# Designing a nanobody against FliS

A glutamate stands out on the bacterial flagellar secretion chaperone FliS, its negative charge bordering a greasy patch of leucines. A nanobody is modelled against this mostly helical site. All structures and binding effects here come from computation, not experiment.

Target: MEHTMTNTTYEKNTCVHAMVNISTIPLDLILLLYDGAIDYLRKTSLSMSQGNVSQKSHYIARGIAVIEELLASLDLDAGGDSVVHLQEIYLYMLRELTIANAEDDALRVHNVESLLRKLKSAWRQIG

Starting nanobody: QVQLVESGGGLVQPGRSLRLSCAASGYISHGGDTAWYRQAPGKQRELVASIYSQGIILYADSVKGRFTISRDNGKNTVYLQMNSLKPEDTAVYYCNVPRQDYWGQGTQVTVSS

Numbering is sequential along each chain, not by an antibody scheme. Each trial mutates the template, the best design so far.

## Trial 1: D33I

The binder's Asp33, in CDR1, lies near the target's like-charged Glu69. What happens when it becomes isoleucine?

Result: D33I is predicted to be beneficial and enters the template. Ile33 only grazes the target's Ile25, and the binder's Arg99 loses its salt bridge to Glu69, so the gain probably comes from removing repulsion.

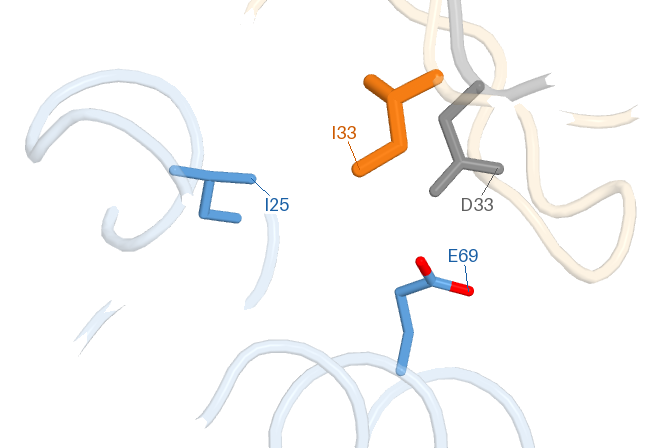
D33I near the target's Ile25 and Glu69, with the old side chain gray, the new orange and target residues blue. The close-ups each come from a single predicted structure, whose polar contacts are dashed; some don't hold up in repeat predictions, and the text doesn't count them.

## Trial 2: Y52E+S53Y

In the binder's CDR2, Tyr52 packs against the target's Leu33 and Glu69, while Ser53 hydrogen-bonds to Glu69. How do glutamate and tyrosine compare?

Result: The pair is predicted to be strongly deleterious. Glu52 brings negative charge beside Glu69, and Tyr53 makes no lasting contact. Either could be responsible.

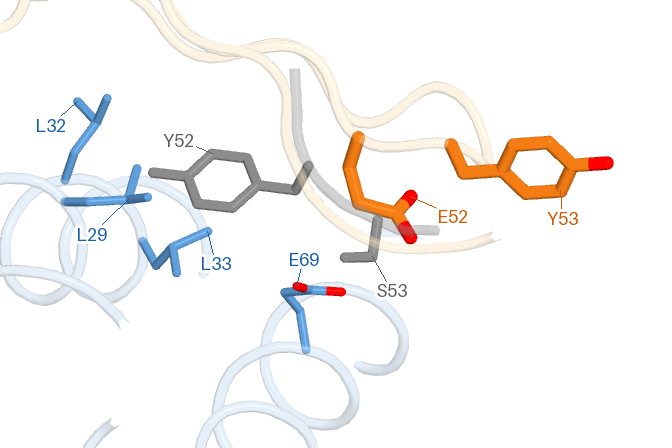
Y52E+S53Y with the target's Leu29, Leu32, Leu33 and Glu69.

## Trial 3: I33Y+P98L

The binder's Ile33 brushes the target's Ile25, and Pro98 in CDR3 rests on the target's Pro26 and Leu29. What do larger side chains do?

Result: A strongly deleterious effect is predicted. The nanobody binds in a different pose, with Tyr33 on the target's Thr98 and Leu98 on its Ala61, Ile64 and Asn101. The added bulk may not fit the original arrangement.

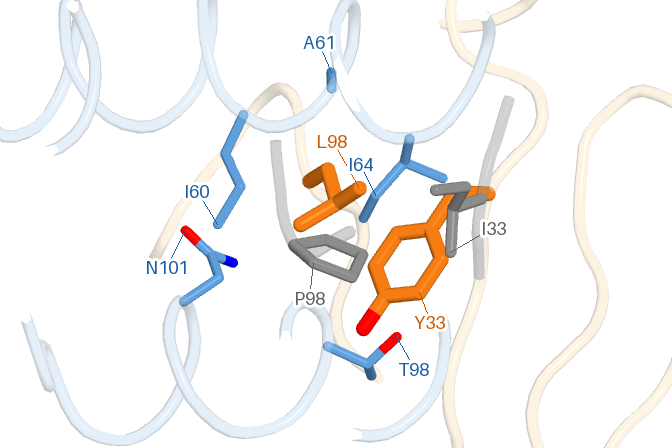
I33Y+P98L near the target's Ala61, Ile64, Thr98 and Asn101, with the old binder laid onto the new pose.

## Trial 4: L58I

The binder's Leu58, in CDR2, sits against the target's Leu32 and Leu33. Does swapping it for its isomer matter?

Result: L58I is predicted to be highly deleterious. The model cannot place the nanobody with confidence, so contacts offer no explanation.

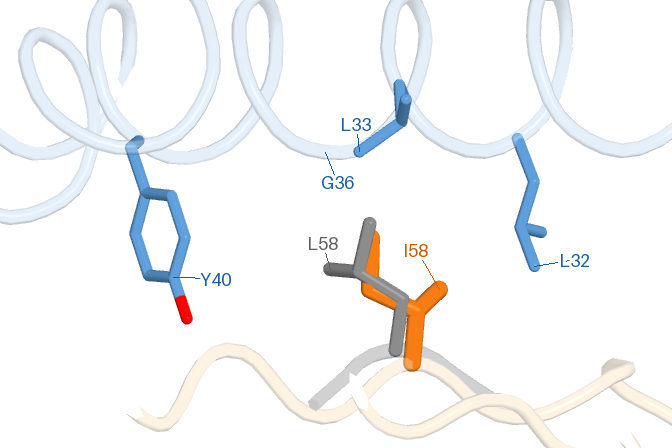
L58I with the target's Leu32, Leu33, Gly36 and Tyr40.

## Trial 5: L58W

How does tryptophan fare in place of the binder's Leu58, against the same two target leucines?

Result: The prediction is strongly deleterious, again without a reliable pose. The large ring may lack room, though that remains a guess.

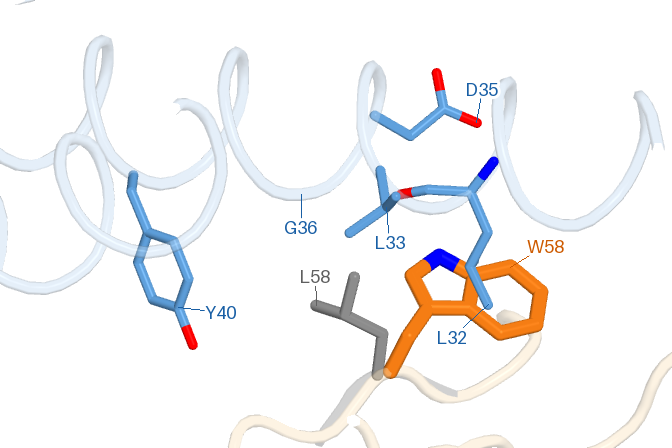
L58W laid onto the earlier design's pose, near the target's Leu32, Leu33, Gly36 and Tyr40.

## Trial 6: Y52A+R99N

The binder's Tyr52 lies on the target's Leu33 and Glu69, and Arg99 in CDR3 hydrogen-bonds to the target's Thr24. What if both shrink?

Result: Together they are predicted to be highly deleterious. Ala52 touches only Glu69, Asn99 packs against Thr24 without the hydrogen bond, and the binder's framework Tyr37 loses hold of the target's Asp28. The interface appears to loosen.

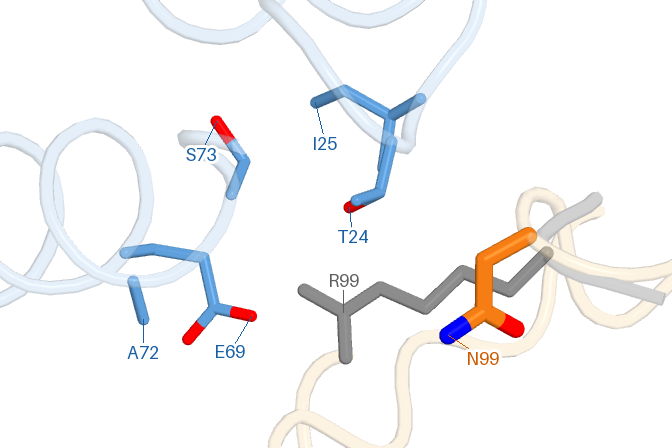
R99N with the target's Thr24, Ile25, Glu69, Ala72 and Ser73.

## Trial 7: Y52I

What if isoleucine replaces the binder's Tyr52, the ring against the target's Leu33 and Glu69?

Result: Y52I is predicted to be beneficial and joins the template. Ile52 packs against the target's Val66 and Glu69, while the binder's Gln54 now meets the target's Ala65 and hydrogen-bonds to its Glu68. A compact hydrophobic side chain may let CDR2 settle closer.

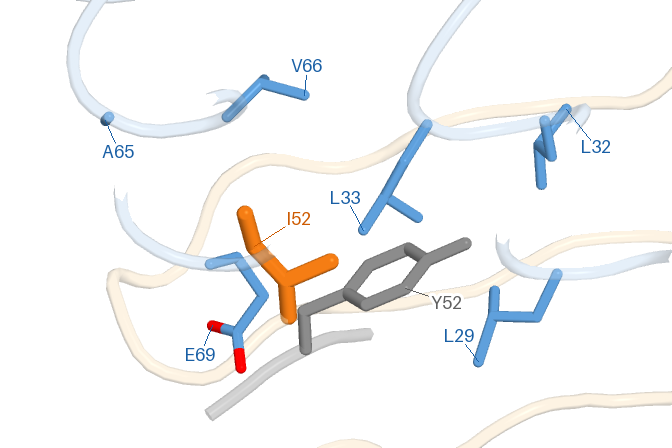
Y52I with the target's Leu33, Ala65, Val66 and Glu69.

## Trial 8: L58P

The binder's Leu58 still contacts the target's Leu32 and Leu33. What does proline do here?

Result: The model predicts a strongly deleterious effect. Pro58 touches the target's Leu32 and Gly36 but not Leu33. The binder's Tyr37 loses the target's Asp28, and its Ser53 loses a backbone hydrogen bond to Glu69. Proline's constrained backbone may shift the binding face.

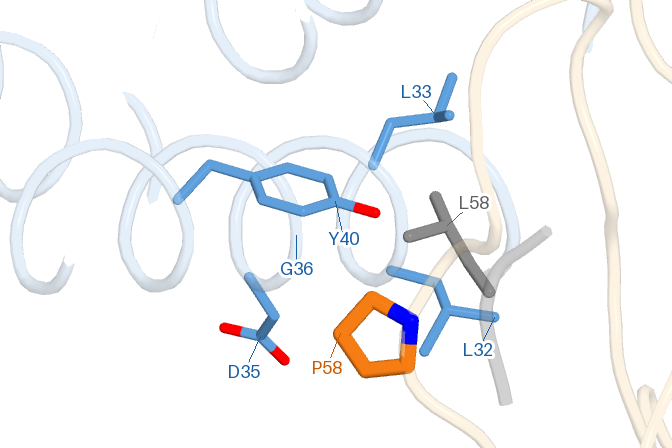
L58P with the target's Leu32, Leu33 and Gly36.

## Trial 9: S53Y+P98Q

The binder's Ser53 makes two hydrogen bonds to the target's Glu69, and its Pro98 leans on the target's Leu29. How do tyrosine and glutamine perform?

Result: This combination is predicted to be highly deleterious. Tyr53 scarcely reaches Glu69, and Gln98 contacts the target's Ile25 instead of Leu29. Both losses could contribute.

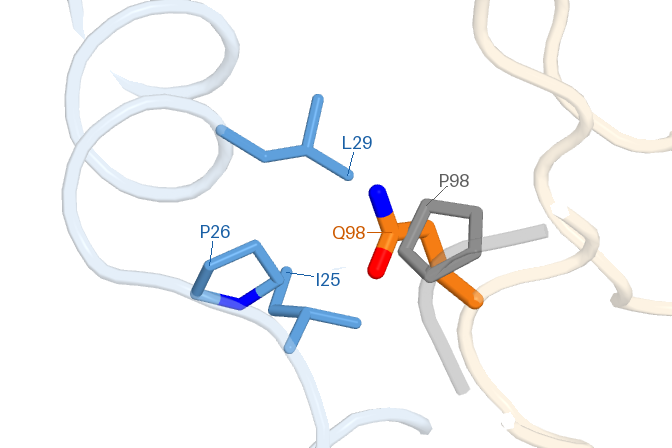
P98Q with the target's Ile25, Pro26 and Leu29.

## Trial 10: P98S

What happens when the binder's Pro98, on the target's Leu29, alone becomes serine?

Result: P98S is predicted to be deleterious. Ser98 merely grazes the target's Ile25, and the binder's Tyr37 and Arg99 lose their hydrogen bonds to the target's Asp28 and Ser73. Proline probably supplies both nonpolar packing and loop stiffness.

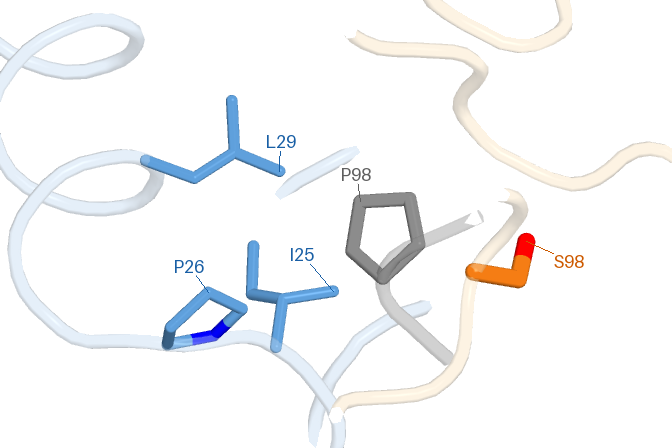
P98S with the target's Ile25, Pro26 and Leu29.

## Trial 11: S50T+I57P

The binder's Ser50 skims the target's Leu29 and Leu32, and its Ile57 skims the target's Tyr40. What do threonine and proline change at these CDR2 positions?

Result: The pair is predicted to be beneficial, and both mutations enter the template. Thr50 packs against Leu29, Pro57 makes only glancing contacts, and the binder's Ile33 and Ile52 both reach the target's Leu33. Threonine's extra methyl may fill a gap, or proline may brace the loop; their effects cannot be separated.

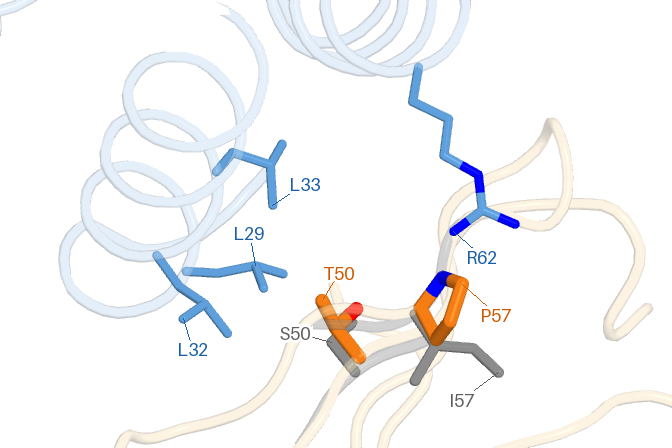
S50T+I57P with the target's Leu29, Leu32, Leu33 and Arg62.

## Trial 12: I33F+I56W

The binder's Ile33 now contacts the target's Leu29, Leu33 and Glu69, while its Ile56 lies against the target's Tyr40 and Arg62. How do aromatic rings compare?

Result: The predicted effect is neutral, so the template stands. Phe33 trades Leu33 for the target's Ile25, and Trp56 keeps only Arg62, while the binder's Leu58 picks up Tyr40. Gains and losses seem to cancel.

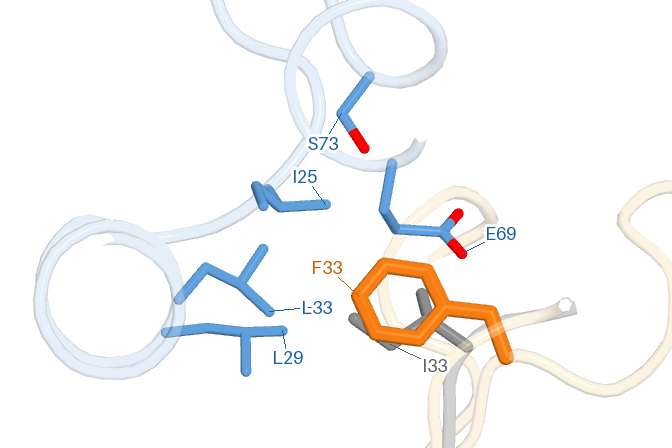
I33F with the target's Ile25, Leu29, Leu33 and Glu69.

## Trial 13: I52R+R99K

The binder's Ile52 nestles among the target's Leu33, Ala65, Val66 and Glu69. Its Arg99 touches the target's Thr24 and forms a salt bridge with Glu69. What do arginine at 52 and lysine at 99 offer?

Result: They are predicted to be strongly deleterious. Arg52 keeps only Glu69, Lys99 keeps only Thr24, and neither forms a salt bridge. The binder's Ser53 also loses both bonds to Glu69. Charge may suit the hydrophobic surroundings of position 52 poorly, although that mutation is not isolated.

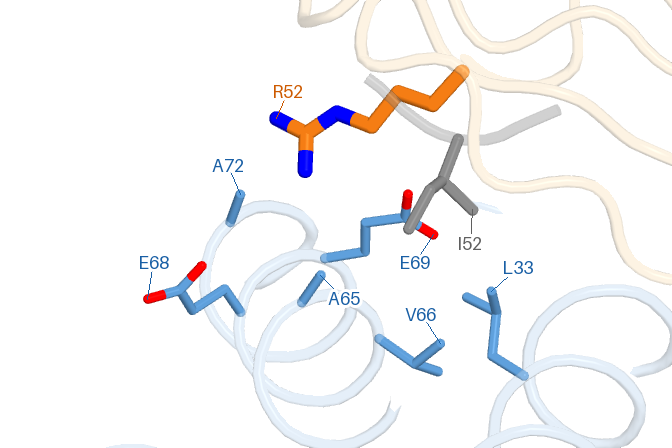
I52R with the target's Leu33, Ala65, Val66 and Glu69.

## Trial 14: R99M

What if uncharged methionine replaces the binder's Arg99, which touches the target's Thr24 and pairs with Glu69?

Result: R99M is predicted to be neutral and is not kept. Met99 only brushes the nearby target surface, suggesting that the salt bridge contributes little overall.

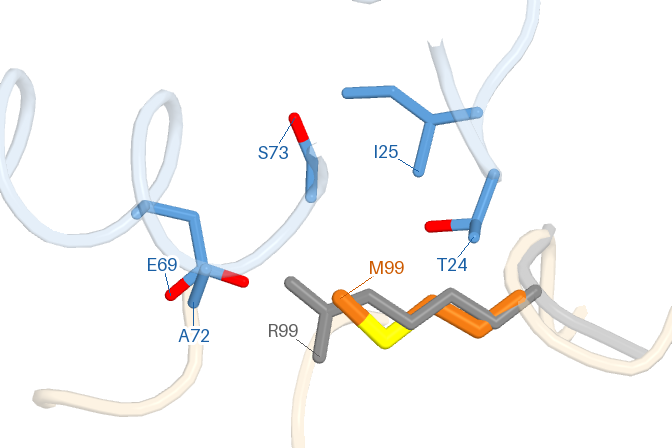
R99M with the target's Thr24, Ile25, Glu69, Ala72 and Ser73.

## Trial 15: L58V+R99E

The binder's Leu58 now spans the target's Leu32, Leu33, Gly36 and Val66, and Arg99 still pairs with the target's Glu69. What follows from shortening one and reversing the other's charge?

Result: The prediction is neutral, leaving the template unchanged. Val58 retains Leu32 and Gly36, Glu99 sits near the like-charged Glu69, and the binder's Pro57 gains a backbone hydrogen bond to the target's Tyr40. That bond may compensate, but the contacts do not explain why valine is tolerated here when isoleucine earlier was not.

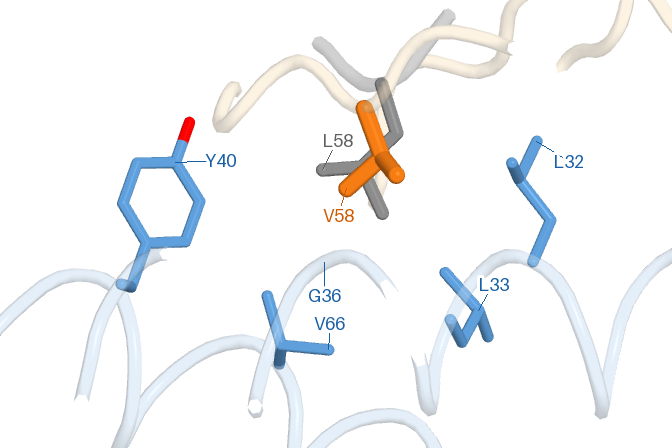
L58V with the target's Leu32, Leu33, Gly36, Tyr40 and Val66.

## Trial 16: I33R

The binder's Ile33 packs against the target's Leu29, Leu33 and Glu69. How does arginine fare beside that glutamate?

Result: I33R is predicted to be deleterious. Arg33 forms a salt bridge with Glu69 but leaves both leucines, and the binder's Arg99 loses its own bridge. The design apparently swaps one ion pair for another while sacrificing hydrophobic packing.

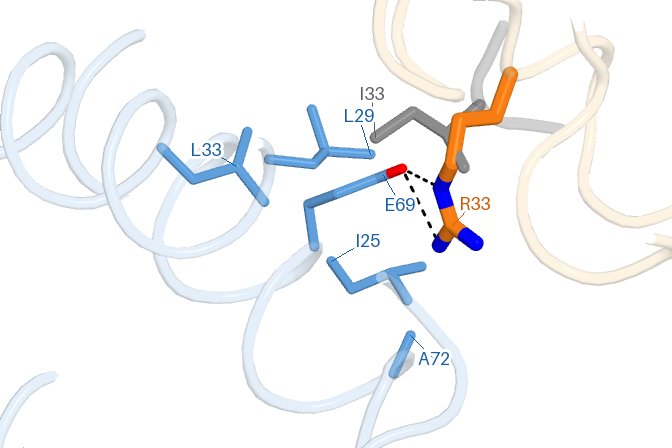
I33R with the target's Ile25, Leu29, Leu33 and Glu69.

## What FliS wants from a binder

The best design carries D33I+S50T+Y52I+I57P. It has a confidently modelled interface and is predicted to bind far better than the starting nanobody.

Final nanobody: QVQLVESGGGLVQPGRSLRLSCAASGYISHGGITAWYRQAPGKQRELVATIISQGIPLYADSVKGRFTISRDNGKNTVYLQMNSLKPEDTAVYYCNVPRQDYWGQGTQVTVSS

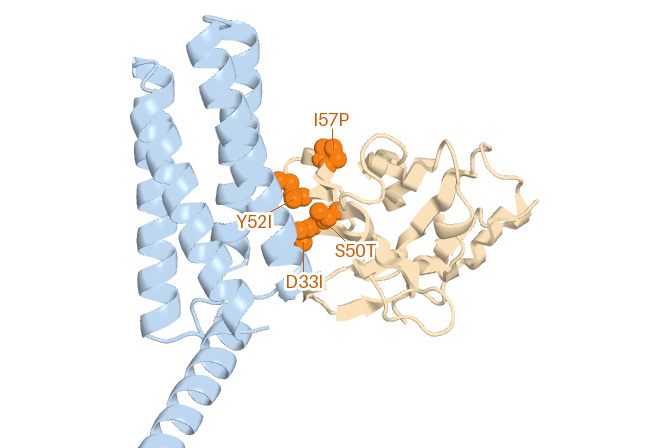
The final complex, with the target pale blue, the binder pale orange and side chains that differ from the start as orange spheres.

The predictions favor compact, nonpolar side chains over the target's Leu29, Leu32, Leu33 and Val66: isoleucine at binder positions 33 and 52, leucine at 58 and proline at 98. Thr50 and Pro57 help as a pair. The framework's Leu47, never varied, adds to this packing.

Around that patch, the favored design uses uncharged hydrogen-bonding groups: the binder's Ser53 to the target's Glu69, Gln54 to Glu68, and Tyr37 to Asp28. A salt bridge from binder position 99 appears optional.

The predictions argue against either charge at binder position 33, serine at 98, and isoleucine, tryptophan or proline at 58. Charge or alanine at 52 and tyrosine at 53 also look unfavorable, though they appear only in paired mutations. Even beside Glu69, hydrophobic fit seems to matter more than an opposite charge.